The target is a UBN2_2 domain-containing protein, with this sequence: MNMAFGVNQIATLHGSNFKKWKQDLELCLGMADYDHVLKENPPAALTETSSKSEKSAFKSWHKNNRMSLMIMKRSMSEAVRGGIPESEFAREYLGFIEERFKLSDKAEVGNLLNKLIPMKFDGVGSIREYIMKGIDVAAKLKNLNIPIDDALIVHLVLNSLPDQYSQI

Our starting binder is a nanobody: EVQVVESGGGLVQPGGSLRLSCAASGFDLFAESAIAGWYRQAPGNQHERVAIIKSSGTTRYPDSVKGRFTISRDNAKNTGYLQMNSLKSEDTAVYYCAALDFSAGFTLYWGQGTQVTVSS

This is the structural model for those sequences.
């Protein structure tokens, strides 16, 4: 719960903080009075018969939409931003970000599991480097909220070693 | 150091009134580059913005509190207020004073919150 600490800036978006980034973004946009562009469709296009009120609402909505896009883009590194499809609409742009990071998390968990489960030491190279590789993969899974018990990690790494190392 | 401190919460019966205060230090709550406001959170719910006041004096309220809640300010005391009237049980929540500072790259300051309980 971030409400108890008194200062909040939108953290730069990266692969492991999407949930927090989105919460920070929504609080900031709500405070700025921009968040309605994430929930409402754009107003109808203006015509020669549009009222003064309709013109004002149109201008306000599009200004708030542009500001929301700018805030989202400013809170991402150039590398992350380059991977997100462009959109003129903040709602759609946020949707592209959501899809990118949900899919990326699932793919990374799968890749890490595919590395960890079949690991075997082939007897070539440093056994210390091999063990550290397994530990590093397990740590990355823990950072993605897949908790692997430390004892299980030890058993997996040791069982992947040739029998000549069983007396270690 | 910037601080934002709420006060004025408590227990009140339905139909009653409360006035919350938000005192700020280290930050001008009503600067041209600032927006002040109030959020609330009930257990299990997301935060709901219940009022903002812009430096121009313009205010915004969601339909859930419009006509019942009034945000105001005292620039000389660097203090904001939320007058809550005709309180309902669904207004029970922790209320947070918040300030957004545009000059510091959209920095949001929060207080620790004050509990409001509406119960018979």
């Amino acid at each position: 719960m971030n409400m108890a600490f008194g200062v909040n800036q939108i953290a730069t978006l990266h692969g492991s903080n999407f949930k927090k980034w989105k919460q920070d973004l929504e609080l900031c946009l709500g405070m700025a009075d921009y968040d309605h562009v994430l929930k409402e469709n754009p107003p109808a296009a203006l015509t020669e018969t549009s009222s003064k009120s309709e013109k004002s609402a149109f201008k306000s909505w599009h200004k708030n939409n542009r500001m929301s896009l700018m805030i989202m883009k400013r809170s991402m590194s150039e590398a992350v931003r380059g991977g997100i499809p462009e959109s003129e609409f903040a709602r759609e742009y946020l949707g592209f970000i959501e899809e990118r990071f949900k899919l990326s998390d699932k793919a990374e968990v799968g890749n890490l599991l595919n590395k960890l489960i079949p690991m075997k030491f082939d007897g070539v190279g440093s056994i210390r480097e091999y063990i550290m590789k397994g530990i590093d993969v397990a740590a990355k899974l823990k950072n993605l909220n897949i908790p692997i018990d430390d004892a299980l990690i030890v058993h997996l790494v040791l069982n992947s070693l040739p029998d000549q190392y069983s007396q270690i | 150091e910037v601080q934002v401190v709420e006060s004025g919460g408590g227990l009140v019966q339905p139909g009653g009134s409360l006035r919350l205060s938000c005192a700020a230090s280290g930050f001008d709550l009503f600067a041209e580059s600032a927006i002040a406001g109030w959020y609330r959170q009930a257990p299990g719910n997301q935060h709901e913005r219940v009022a903002i006041i812009k430096s121009s004096g313009t205010t915004r309220y969601p339909d859930s509190v419009k006509g019942r809640f009034t945000i105001s300010r005292d620039n000389a005391k660097n203090t904001g207020y939320l007058q809550m009237n005709s309180l309902k049980s669904e207004d029970t929540a922790v209320y947070y004073c918040a300030a957004l500072d545009f000059s510091a790259g959209f920095t949001l300051y929060w207080g620790q919150g004050t509990q409001v309980t509406v119960s018979s």

Numbering runs sequentially along each chain, without an antibody scheme. The site centres on a helical stretch of the target, where L27, M31 and A32 offer a nonpolar surface beside the acidic loop residue D33. The nanobody covers this patch with its CDR loops and framework, while CDR3 also reaches the target's V7 to Q9 loop and helical residues M67 and I71. All structures and binding effects here are computed and would need experimental testing. Each candidate is made from, and compared with, the best design so far, which we call the parent.

Would L100I likely compromise the binder's hold on the target? Yes, the predicted hold is far weaker. In the parent, L100 of CDR3 rests against target M31 and A32; with isoleucine, no reliable binding arrangement emerges. The two side chains are equally large and both nonpolar, but isoleucine branches nearer the backbone, so shape probably matters here. We keep the parent.

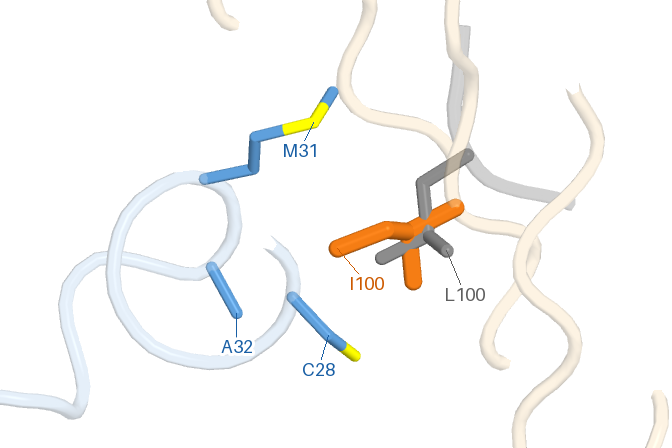
L100I beside target C28, M31 and A32, with the old side chain gray, the new one orange and target residues blue. Only one of the repeated predictions is pictured each time, with dashes for its possible hydrogen bonds; the description keeps to bonds found in a majority of the models.

Could L100I together with Y109V give a tighter hold? No, the modelled hold is much looser. Binder Y109, also in CDR3, normally lies against target V7, and valine offers less surface for that job. The candidate cannot be placed with confidence. Since L100I does so badly alone, we learn only that Y109V does not rescue it.

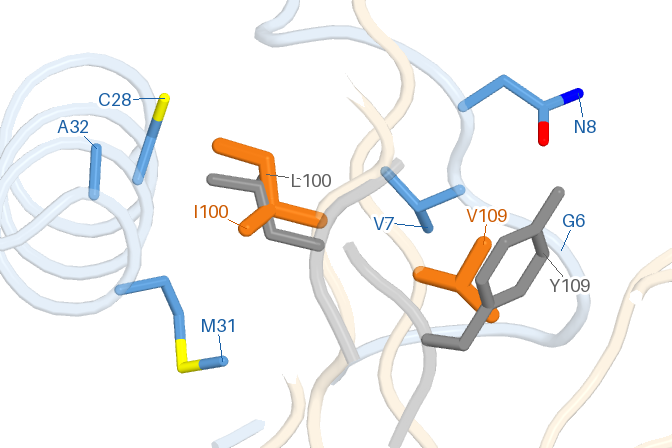
L100I and Y109V, with target V7, M31 and A32.

If we introduce K54Y and L100I, should we expect the binder to improve? No, expect a steep decline. K54 in CDR2 forms a salt bridge with target D33, which neutral tyrosine cannot reproduce. That may add a cost, but the complex is uncertain, and L100I could account for the result by itself.

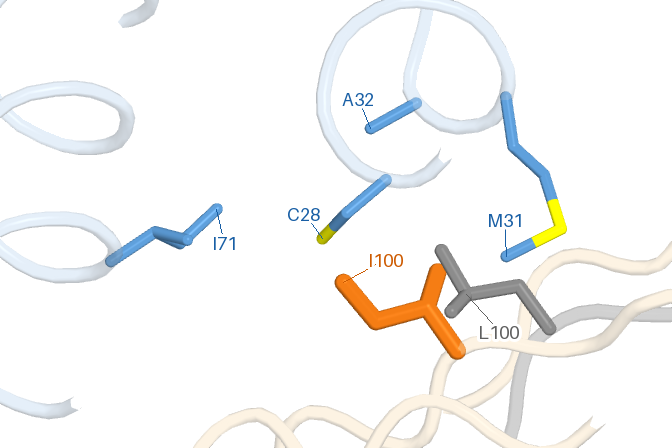
L100I among target C28, M31, A32 and I71.

Up, down or flat: where does predicted binding go with A98G, F106Y and L108Q? Up, and this candidate becomes the parent. All three edits lie in CDR3. G98 gives up most of alanine's contact with target M31. Y106 keeps the ring against target I71 and exchanges M67 for C28 and M70. Q108 preserves the backbone hydrogen bond to target N8 while its packing moves from M31 to L27.

In the binder's framework, Y39 loses a hydrogen bond to the backbone of target L27 but meets M3, Q41 bonds to the backbone of M1, and W110 reaches M31. The binder may be settling differently across the site, and no single edit can take the credit.

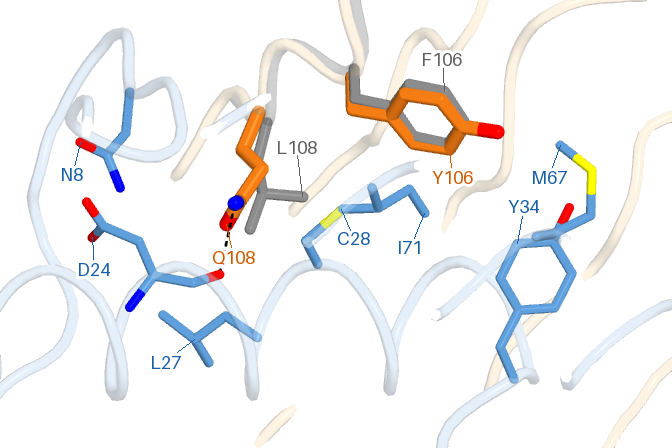
F106Y and L108Q, with target N8, L27, C28, M67 and I71.

Do Y106R and Y109F give better affinity than the new parent has? No, far poorer predicted affinity. Binder Y106 sits against target C28, M70 and I71, a largely nonpolar surface that probably suits charged arginine badly. F109 keeps a ring for target V7 but loses the hydroxyl. With no dependable structure and both edits made together, we cannot divide the blame.

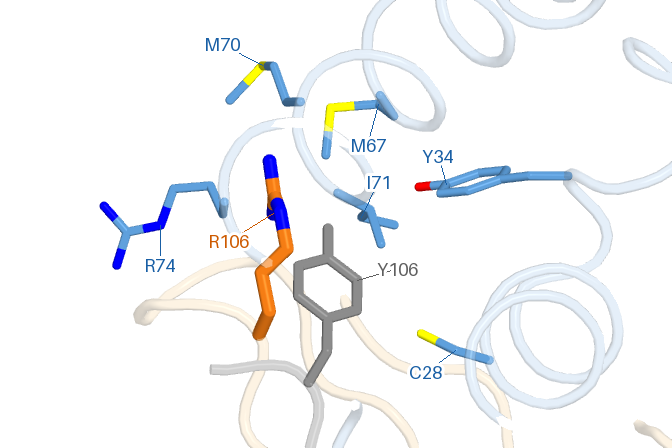
Y106R near target C28, M70, I71 and R74.

Could you say whether G37K is favourable for binding? It is predicted to be strongly unfavourable. G37 in CDR1 only grazes target M31, and the lysine candidate has no convincing placement. A glycine with little contact can still matter by leaving room, and a long, charged side chain would plausibly crowd this nonpolar patch.

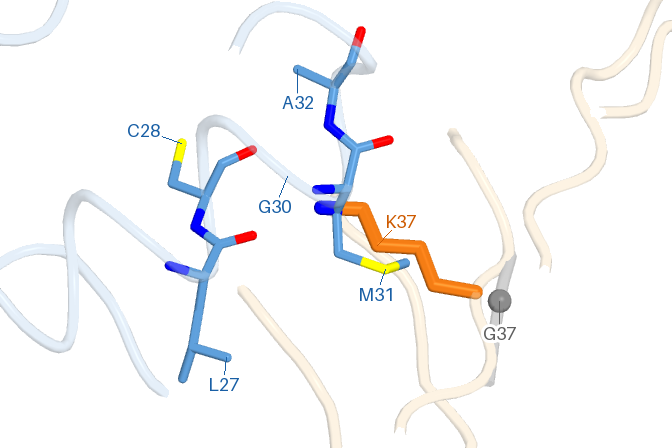
G37K laid onto the parent's pose, beside target L27, G30 and M31.

Would Y106V likely compromise the hold? Yes, the computed hold weakens severely. The parent's tyrosine spans target C28, M70 and I71, whereas the valine candidate yields no trustworthy complex. This edit isolates position 106 and suggests that being nonpolar is insufficient: the site seems to need the reach and broad face of a ring.

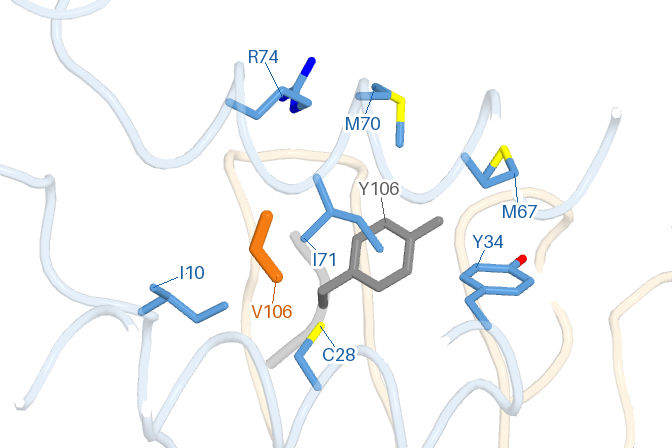
Y106V with target C28, Y34, M70 and I71.

Could R60H and T107L tighten the hold? No, we expect a much looser one. R60 in CDR2 makes a salt bridge to target D33, and T107 in CDR3 hydrogen-bonds to target Q9. Histidine is shorter and mostly neutral, and leucine has no hydroxyl. Either loss could matter, though the candidate's own contacts are too uncertain to read.

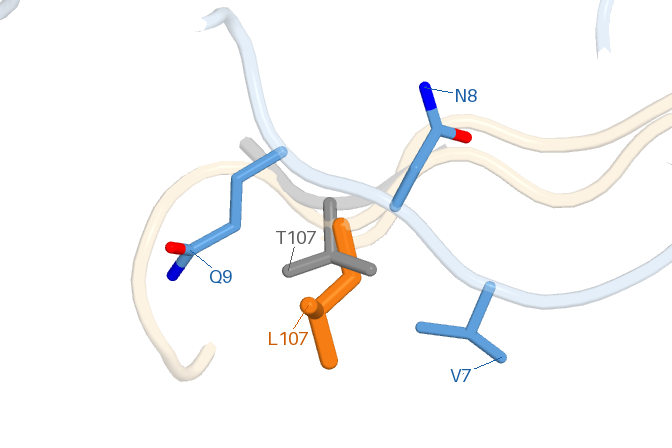
T107L beside target V7, N8 and Q9.

If we introduce I35L and L100A, should we expect improvement? No, expect a large decline. I35 in CDR1 touches target M31 and A32, while binder L100 meets C28 and M31 in this parent. One edit moves a branch and the other removes most of a side chain. Together they may spoil the fit around M31, but no reliable arrangement confirms this.

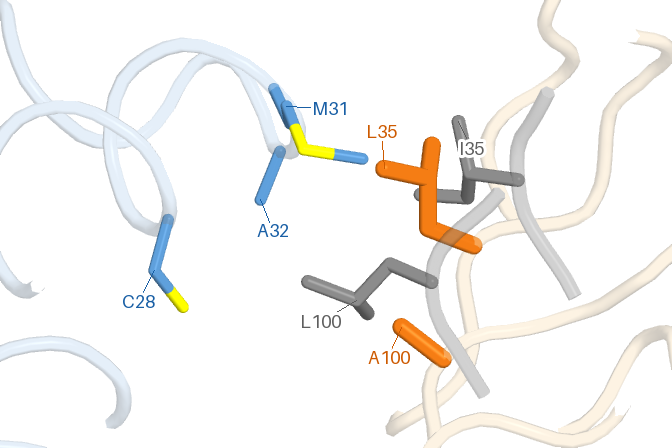
I35L and L100A around target C28, M31 and A32.

Up, down or flat: how does I35T affect modelled binding? Up, and we carry T35 forward. The smaller threonine retains contact with target M31 but lets go of A32, and binder Y39 loses its hydrogen bond to the M31 backbone. These losses do not explain the gain, although less bulk at position 35 may ease the fit.

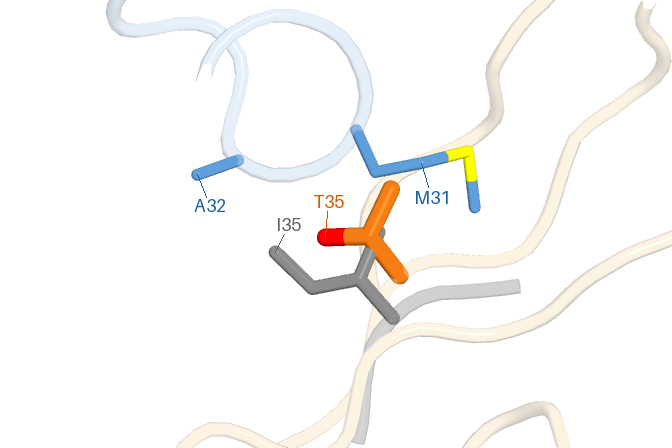
I35T next to target M31 and A32.

Do L100F and Y109M give better affinity than this parent has? No, the computed affinity is far poorer. Binder F100 adds target C28 to M31 and A32, and M109 still meets V7, now joined by binder V2. Elsewhere, binder Y106 leaves C28 to pack against and hydrogen-bond with target R74, while T107 loses both its bond and its packing with Q9. The larger ring may displace CDR3, though M109 could contribute. Notice that new contacts need not mean a better design.

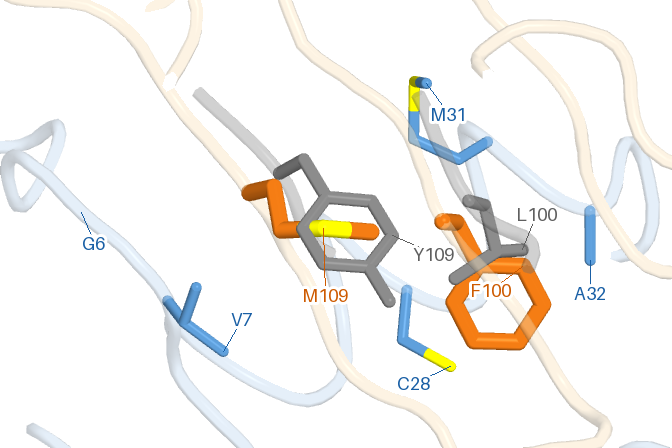
L100F and Y109M, with target V7, C28, M31 and A32.

Would you call F102K with Q108M a favourable change? Yes, it is predicted to be favourable, and both CDR3 edits enter the parent. Binder F102 leans on target A32, whereas K102 only brushes A32 and Y34; binder Y106 now picks up A32. M108 keeps the backbone bond and packing with target N8 and adds L27 and C28. Flexible, nonpolar methionine plausibly suits that surface better than glutamine, but neither edit is tested alone.

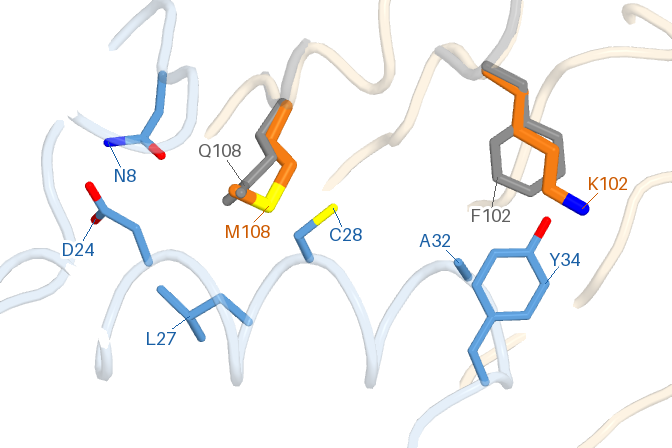
Q108M and F102K, with target N8, L27, C28, A32 and Y34.

Would A104S likely compromise the hold? Unlikely; the predicted hold stays about the same. Alanine and serine at this CDR3 position both scarcely reach target Q9, so the added hydroxyl appears to have little to do. The parent keeps A104.

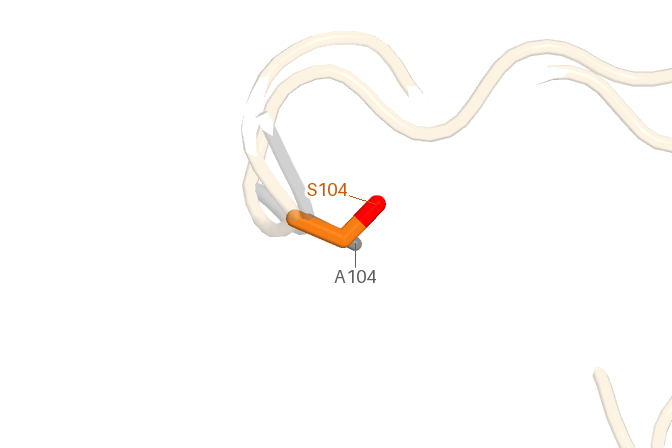
A104S, with no target residue close enough to be drawn.

Could I52Y and L100Y give a tighter hold? No, the predicted hold is far looser. I52 in CDR2 lies against target M31 and D33, and binder L100 against M31 and A32. Bulky tyrosines at both positions may overcrowd M31, although this is only an inference, since the candidate has no well-defined bound position.

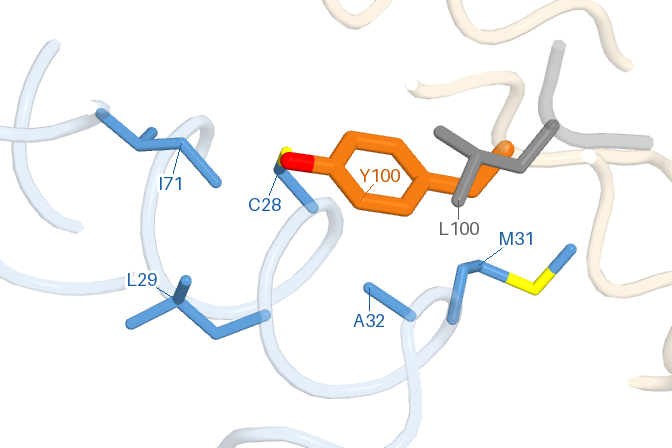
L100Y laid onto the parent's pose, near target C28, M31, A32 and I71.

If we introduce T35V and A99G, should we expect improvement? No, expect no meaningful change, so the parent stays. V35 meets target M31 as threonine does, and CDR3 position 99 remains at the fringe of M31. Binder Y39 regains its bond to the backbone of target L27, while W110 loses contact with L27. Valine and threonine have similar shapes, which suggests that size matters more than the hydroxyl at position 35.

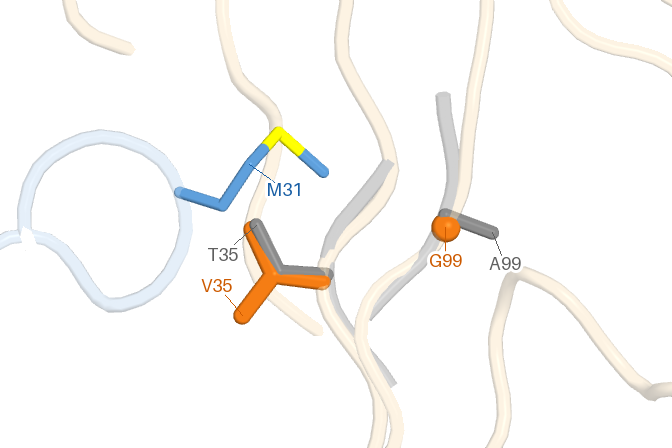
T35V and A99G beside target M31.

Up, down or flat: what do K54Y, Y106F and M108F do to computed binding? Down, by a long way. The edits remove the binder's charge at 54 facing target D33, delete the Y106 hydroxyl where the parent hydrogen-bonds to target Y34, and replace the pliable methionine against L27 and C28 with a rigid ring. Each is a plausible cost, but no credible complex emerges to help us separate them.

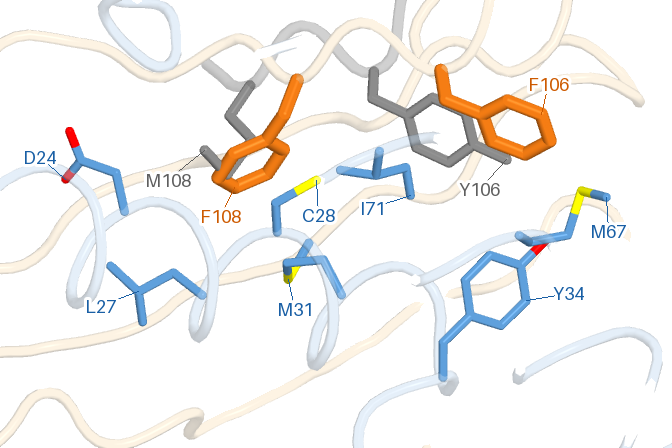
Y106F and M108F, with target L27, C28, Y34, M67 and I71.

Do A99F and Y106Q give better affinity than the parent has? No, poorer predicted affinity. Despite its size, binder F99 still only skims target M31. Q106 retains target C28 but loses tyrosine's contacts with A32, Y34, M67 and I71, and the backbone of binder G105 no longer bonds to target R74. Losing the ring is a likely cause, though F99 may also disturb the loop.

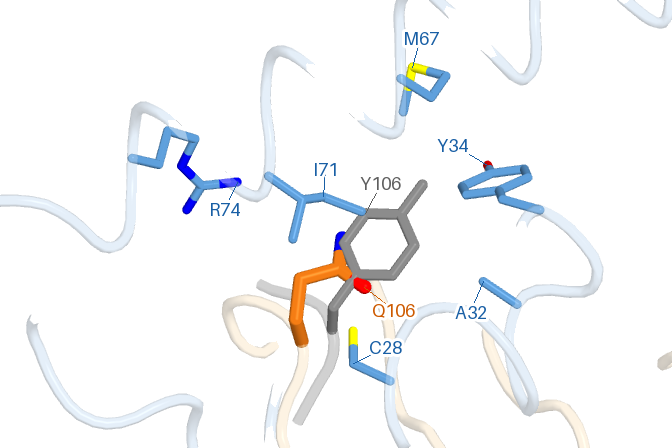
Y106Q among target C28, A32, Y34, M67, I71 and R74.

The best design overall therefore carries I35T, A98G, F102K, F106Y and L108M relative to the start. It is predicted to bind far better than the starting nanobody, and its interface is modelled with confidence.

Its sequence is: EVQVVESGGGLVQPGGSLRLSCAASGFDLFAESATAGWYRQAPGNQHERVAIIKSSGTTRYPDSVKGRFTISRDNAKNTGYLQMNSLKSEDTAVYYCGALDKSAGYTMYWGQGTQVTVSS

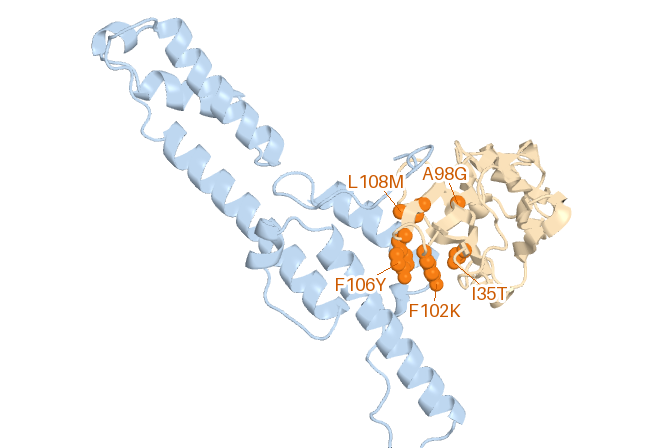
The whole final complex, with the target pale blue, the binder pale orange and side chains that differ from the start as orange spheres.

So what does this target want from a binder? The predictions favour a closely fitted surround for target M31 and L27: leucine at binder position 100, a small branched residue such as threonine at 35, glycine at 37, and the packing of Y39, I52 and W110. They favour tyrosine at 106, reaching from target C28 and A32 to Y34, M67 and I71, and the best design has a flexible nonpolar methionine at 108. Around this core it keeps positive K54 and R60 facing target D33, R49 paired with target D35, the hydrogen bond from T107 to target Q9, and backbone bonds from binder 108 and 110 to target N8 and G6.

The clearest things the predictions advise against are isoleucine at 100, lysine at 37 and valine at 106, each tested alone. Combined edits also argue, less directly, against shrinking or enlarging L100, putting arginine or glutamine at 106, and removing the binder's partners for target D33 and Q9.